A binder for signal peptidase I faces a mixed chemical problem. At the site considered here, aromatic and aliphatic side chains lie along strands and a helix, bordered by loops that present charges, polar groups and bare backbone. A partner has to cover the greasy parts while giving the polar ones something in exchange for the water they lose.

The target sequence is: MNTSIAEYLKENGRITYSNVGVSMMPLLRQGKDLFTIEKNDGTRYKRGDVVLFARGKDKYVLHRIIKVLPDEYVILGDNCVNPERGIKDSDIHGKMISFVRNGKEHSIREKRYRFYTAFILFTNPVRVFFKKIRSRIKRLLKKILKRK

The starting design, an 85-residue minibinder, is: PTDEEIEAMLGRFADFVAKTILPEAEGLDDPVSAELFQNGKNYLNLYAAMLKAGPRVKELYMQALVQHTPDITKLYEEFKALQAQ

All structures and binding effects here are computed and await experimental testing.

Two binder helices meet the target. Helix 2 lies against the target's Gln30–Lys32 loop. Helix 3 runs from target Val100 and Glu105, across strand residues Leu34 and Tyr17, toward the target's N-terminus. Each design modifies the best design so far, and substitutions always refer to the binder.

The first design combines p.Asn42Asp and p.Asn45Arg, and is predicted to diminish binding. On helix 2, Asp42 keeps asparagine's contact with target Gly31, while position 45 goes from grazing that glycine to resting against target Lys32. Arginine beside lysine may be unfavorable, though the new acid could also be responsible.

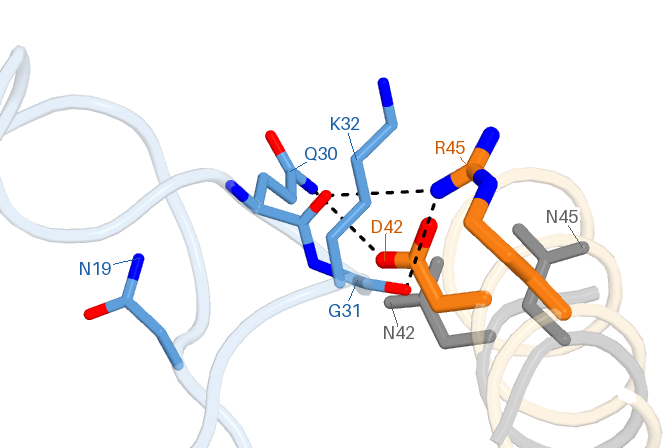
The substitutions p.Asn42Asp and p.Asn45Arg with target Gln30, Gly31 and Lys32, with old side chains in gray, new ones in orange and target residues in blue. Here and below, any dashes link polar atoms that lie close in one sampled model; a bond that most other predictions lack is treated as absent in the text.

Pairing p.Asn42Leu with p.Arg56Ile gives a large predicted loss. Originally, binder Asn42 touches target Gly31, and binder Arg56 forms a salt bridge with target Glu105. Isoleucine cannot supply that charge pair, a plausible cost, but the variant cannot be placed reliably enough to read its contacts.

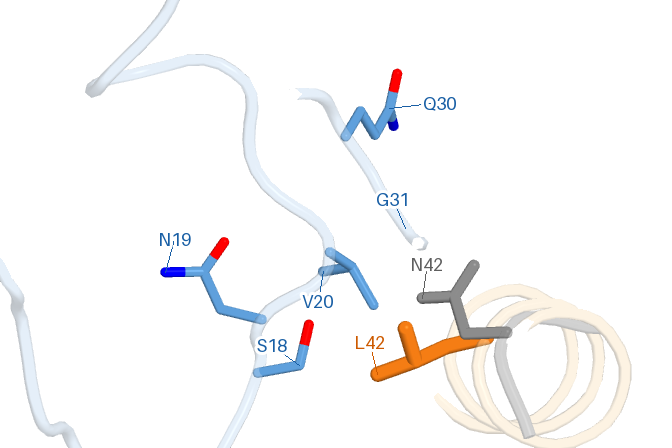
The p.Asn42Leu site with target Val20, Gln30 and Gly31.

Together, p.Val57Ile and p.Gln67Phe are predicted to be neutral. On helix 3, position 57 shifts from target Gly103 to Val100. Phe67 keeps glutamine's contacts with target Tyr8, Ile15 and Tyr17 and adds Met1 and Ile5. Binder Leu60, however, loses target Val100 and Glu105, so gains and losses may cancel. Neither substitution is kept.

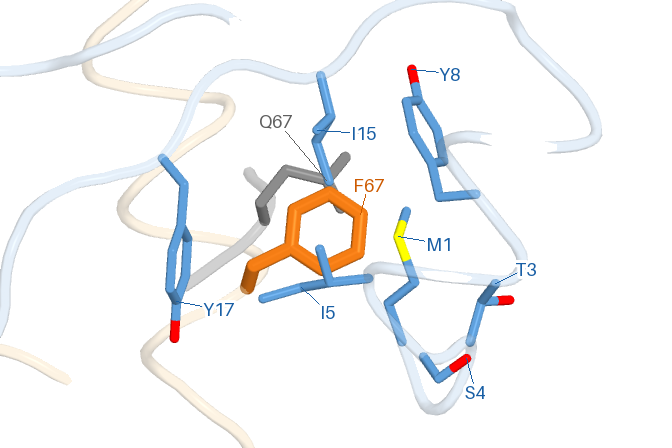
A view of p.Gln67Phe with target Ile5, Tyr8, Ile15 and Tyr17.

The combination of p.Asn39Thr and p.Tyr61Val is expected to reduce affinity sharply. Asn39, on binder helix 2, has no regular partner, whereas Tyr61 on helix 3 covers target Leu34 and Val100. No dependable bound structure emerges, but valine is probably too short to replace the ring on that hydrophobic patch.

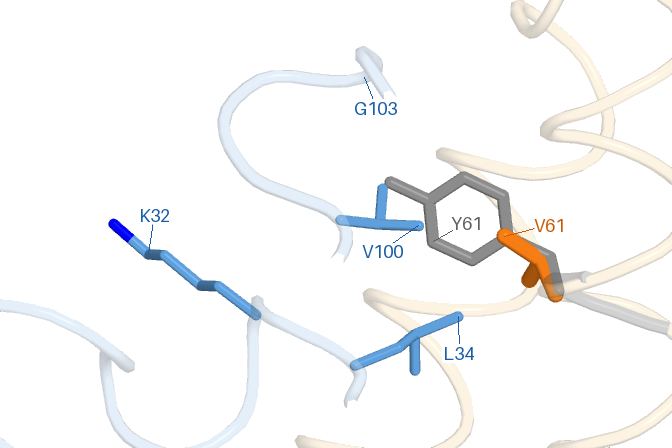
The p.Tyr61Val site with target Lys32, Leu34 and Val100.

With p.Leu60Trp alongside p.Tyr61Val, the predicted loss is again large. Binder Leu60 normally lies against target Val100 and Glu105, so two neighbors that share Val100 change at once. The new contacts are uncertain, but a large ring next door evidently does not rescue a design lacking Tyr61.

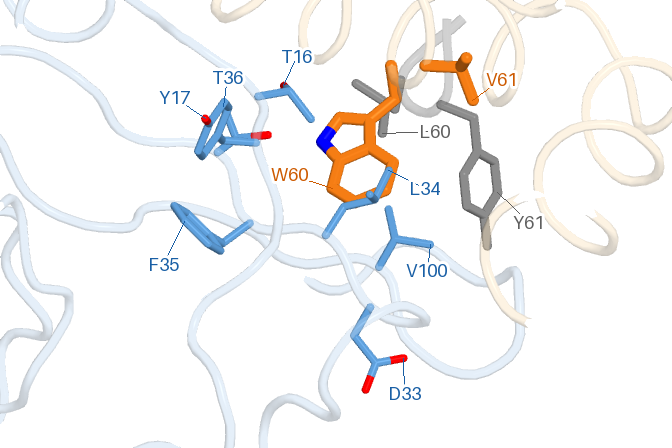
The p.Leu60Trp and p.Tyr61Val variant laid onto the earlier design's pose, with target Thr16, Leu34 and Val100.

Introducing p.Asn42Asp and p.His68Asp is predicted to be strongly deleterious. His68, on binder helix 3, sits against target Tyr17 and Ser18 and hydrogen bonds to the latter's backbone. The variant has no convincing placement. Since the earlier Asp42 design suffers less, exchanging this ring for a small, water-loving carboxylate is the likelier cause of the steeper drop.

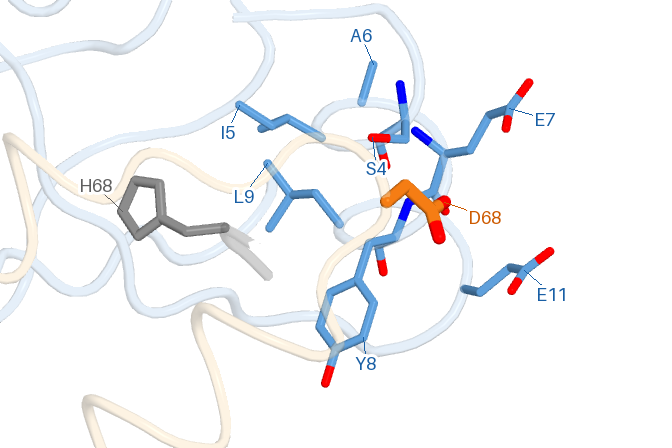
The variant containing p.His68Asp laid onto the earlier design's pose, with target Ser4, Ile5 and Tyr8.

A design carrying p.His68Phe and p.Asp71Ile is predicted to diminish binding. Binder Phe68 still meets target Tyr17 but loses Ser18. Binder Asp71 hydrogen bonds to target Asn2 and Tyr17, whereas isoleucine only brushes Ser4 and Ile5. This end of helix 3 seems to need polar groups as well as shape.

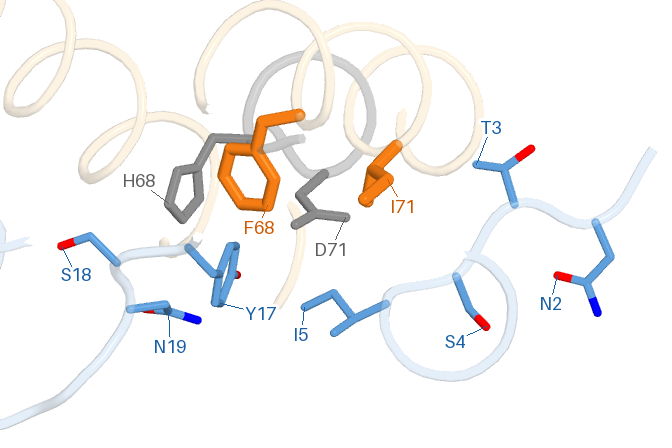
The p.His68Phe and p.Asp71Ile sites with target Asn2, Tyr17 and Ser18.

For p.Leu60Lys with p.Ala64Pro, the result is a predicted loss. Binder Lys60 leaves target Val100 and forms a salt bridge with Glu105, but binder Arg56 loses its own, so one charge pair merely replaces another. Of alanine's contacts with target Thr16, Tyr17 and Leu34, proline keeps only Tyr17. Lacking a backbone NH, it may also distort helix 3.

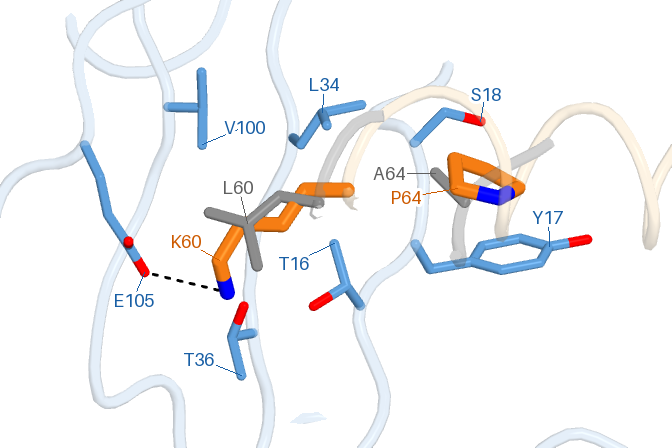
A view of p.Leu60Lys and p.Ala64Pro with target Tyr17, Val100 and Glu105.

The pair p.Glu59Lys and p.Pro70Met is predicted to boost binding. Neither helix 3 position touches the target consistently, before or after, so direct contacts do not explain it. Removing proline may steady the helix. Elsewhere, binder Asn45 gains a hydrogen bond to the backbone of target Gly31, while binder His68 loses its backbone bond to target Ser18. This becomes the best design so far.

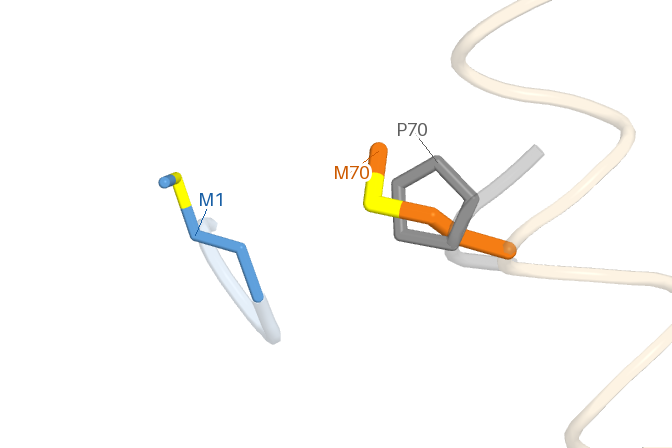
The p.Pro70Met site with target Met1.

Adding p.Val57Gln and p.Ala64Tyr is expected to reduce affinity greatly. In the parent, binder Val57 meets target Val100 and binder Ala64 meets target Tyr17. The variant's binding geometry is unresolved, but tyrosine may not fit where a methyl group faces the strand, and glutamine brings polarity to a greasy contact.

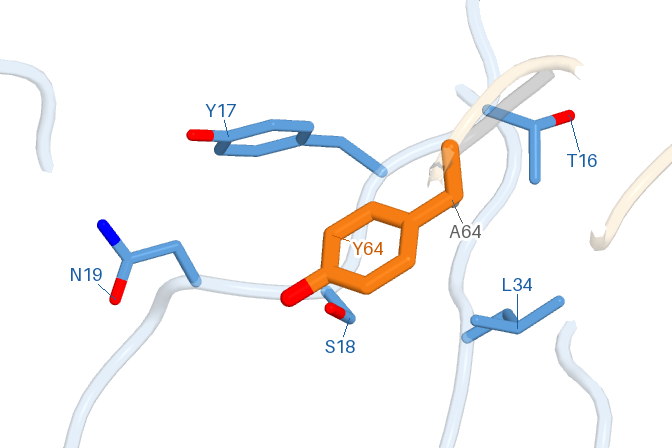
The variant containing p.Ala64Tyr laid onto the earlier design's pose, with target Thr16, Tyr17 and Leu34.

Combining p.Ala49Arg and p.Gln67Ile yields a predicted gain. Binder Gln67 touches only target Tyr17 in this background, while isoleucine reaches Tyr8, Ile15 and Tyr17, a sensible match for a hydrophobic cluster. On helix 2, Arg49 reaches target Lys32 where alanine had no partner, though its charge sits near both that lysine and target Arg29. Ile67 is the easier benefit to rationalize, but neither is tested alone. Both carry forward.

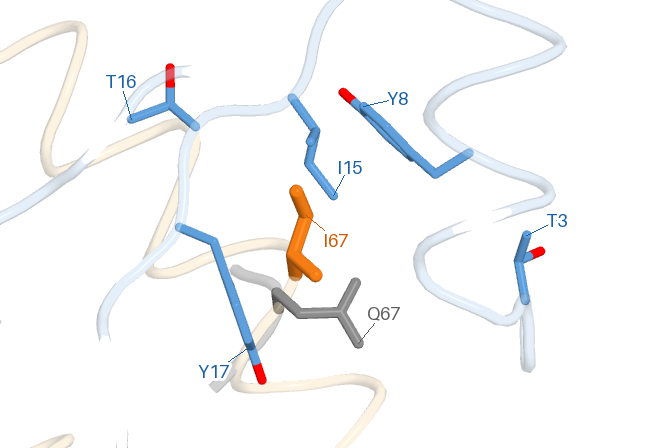
A view of p.Gln67Ile with target Tyr8, Ile15 and Tyr17.

The substitutions p.Ala64Met and p.Lys74His are predicted to be highly deleterious. Binder Met64 keeps target Tyr17 and trades Thr16 for Ser18 and Leu34, while position 74 loses a faint contact with target Asn2. Meanwhile, binder Asn42 and Asn45 lose contacts with the target's Gln30–Gly31 segment. Bulk at position 64 may prop the binder away from that loop.

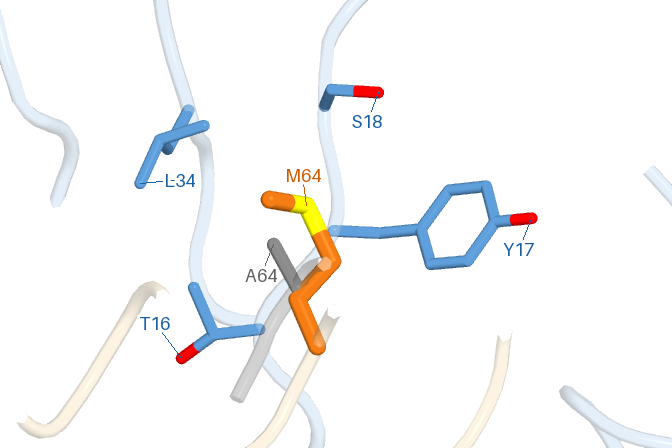
The p.Ala64Met site with target Thr16, Tyr17, Ser18 and Leu34.

With p.Leu46Ile and p.Met70Gln, binding is predicted to diminish. On helix 2, Ile46 retains leucine's contacts with target Ser18, Gly31 and Lys32 and adds Leu34, while binder Gln70 newly bonds to the backbone of target Met1. Yet hydrogen bonds disappear from binder Asn42 to target Gln30 and from binder Tyr61 to the backbone of target Lys32. The added contacts may come at the expense of better ones.

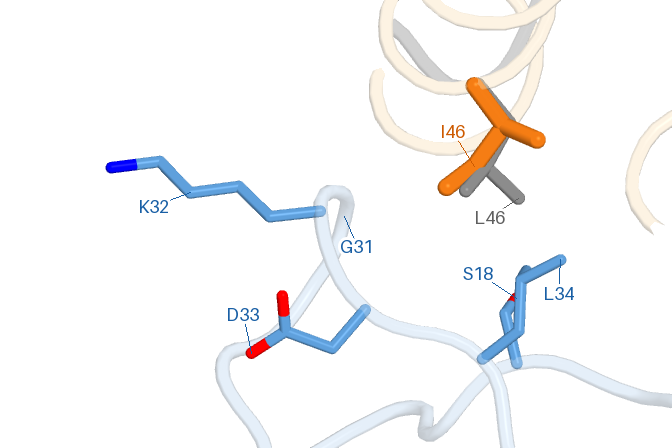
A view of p.Leu46Ile with target Ser18, Gly31, Lys32 and Leu34.

Making p.Leu46Tyr and p.Tyr61Leu together brings a large predicted loss. Both original residues engage target Lys32, and the variant finds no trustworthy bound arrangement. Leucine cannot reproduce the Tyr61 hydrogen bond, and a tyrosine at binder position 46 may crowd the loop.

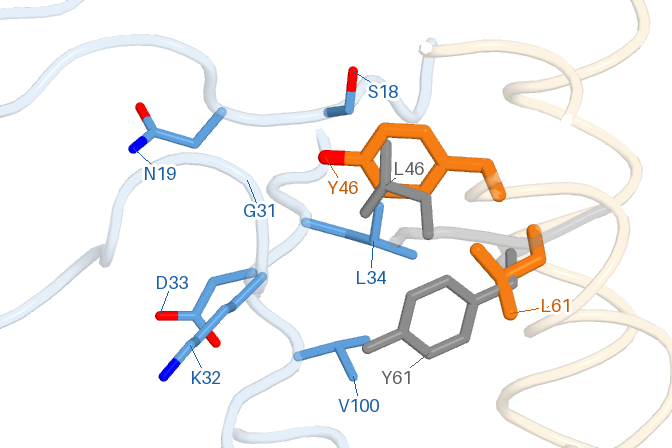
The p.Leu46Tyr and p.Tyr61Leu sites with target Lys32, Leu34 and Val100.

A design with p.Leu46His and p.Gln63Thr is expected to reduce affinity markedly. Binder His46 preserves leucine's contacts and adds a hydrogen bond to target Ser18. On helix 3, position 63 skims target Thr16 before, and Tyr8 and Thr16 after. These contacts do not explain the drop, though burying polar histidine could be costly.

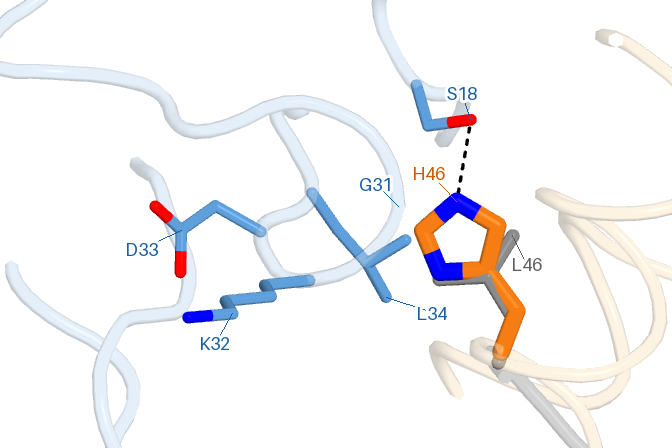
A view of p.Leu46His with target Ser18, Gly31 and Lys32.

Pairing p.Asn45Ser with p.Ile67Phe is predicted to be beneficial. Binder Ser45 stays against target Gly31 and adds a hydrogen bond to its backbone. Phe67 covers the same target Tyr8, Ile15 and Tyr17 as isoleucine. Binder Gln38 and Asn39 also pick up target Gln30 and Val20, respectively, suggesting that the smaller serine lets helix 2 settle closer. Phe67 appeared earlier in a neutral pair, so its share is uncertain. Both substitutions are kept.

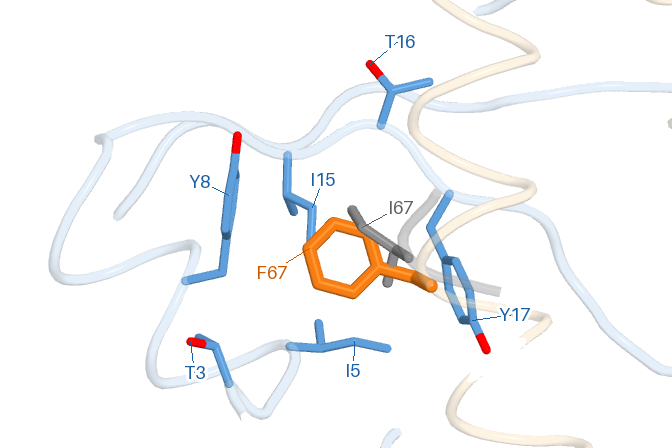
The p.Ile67Phe site with target Tyr8, Ile15 and Tyr17.

Introducing p.Val57Met and p.Asp71Tyr produces a predicted loss. Binder position 57 moves from target Gly103 to Val100 and Glu105, perhaps displacing its neighbors: binder Leu60 loses Glu105, and binder Tyr61 loses Val100 and its bond to target Lys32. At position 71, a hydrogen bond to target Tyr17 gives way to a glancing contact.

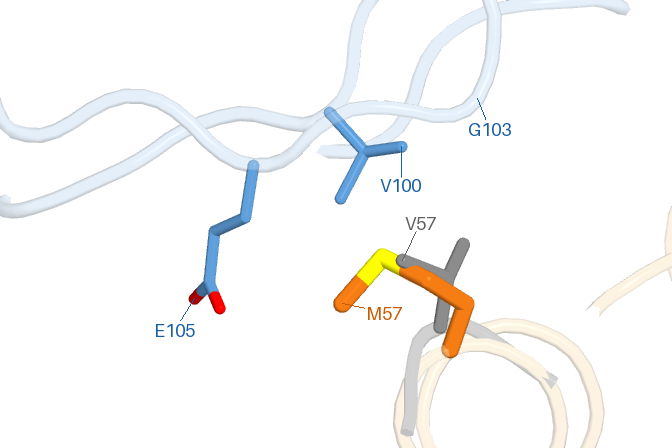
A view of p.Val57Met with target Val100, Gly103 and Glu105.

Together, p.Tyr61Trp and p.His68Tyr are predicted to diminish binding severely. Binder Trp61 still covers target Leu34 and Val100 but lacks the hydrogen bond to the Lys32 backbone. Binder Tyr68 hardly reaches target Tyr17, whereas histidine bonds to both Tyr17 and Ser18. Aromatic character alone appears insufficient when ring size and polar atoms change.

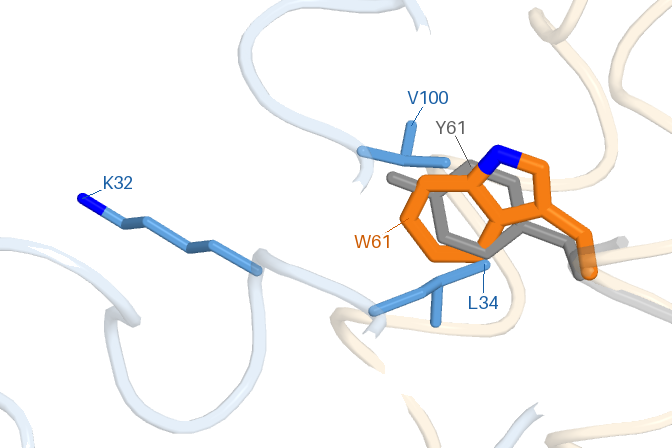
The p.Tyr61Trp site with target Lys32, Leu34 and Val100.

The best design overall carries p.Asn45Ser, p.Ala49Arg, p.Glu59Lys, p.Gln67Phe and p.Pro70Met, a large predicted gain over the start. Its interface is modelled with confidence, and its sequence is: PTDEEIEAMLGRFADFVAKTILPEAEGLDDPVSAELFQNGKNYLSLYARMLKAGPRVKKLYMQALVFHTMDITKLYEEFKALQAQ

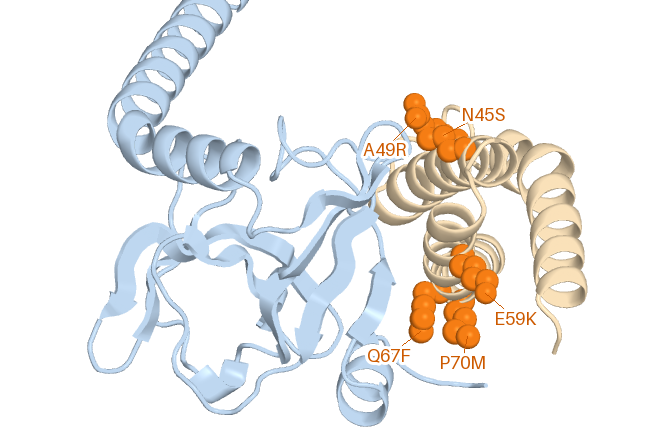
The whole final complex, with the target in pale blue, the binder in pale orange and side chains that differ from the start as orange spheres.

For this target, the predictions favor hydrophobic contacts edged with well-placed hydrogen bonds. On binder helix 3, that means phenylalanine or isoleucine at 67 for the target's Tyr8, Ile15 and Tyr17 cluster, and tyrosine at 61 to cover target Leu34 and Val100 while bonding to the Lys32 backbone. Binder His68 and Asp71 supply polar partners around target Tyr17 and Ser18, and binder Arg56 pairs with target Glu105. On helix 2, small polar residues at 42 and 45 and leucine at 46 suit the target's Gln30–Lys32 loop.

Because substitutions come in pairs, the lessons for single positions remain inferences. Still, the predictions favor keeping alanine at binder position 64 and modest aliphatic side chains at 57 and 60. They argue against proline in helix 3, against replacing Leu46, Tyr61 or His68, and against adding bulk at the cost of existing hydrogen bonds.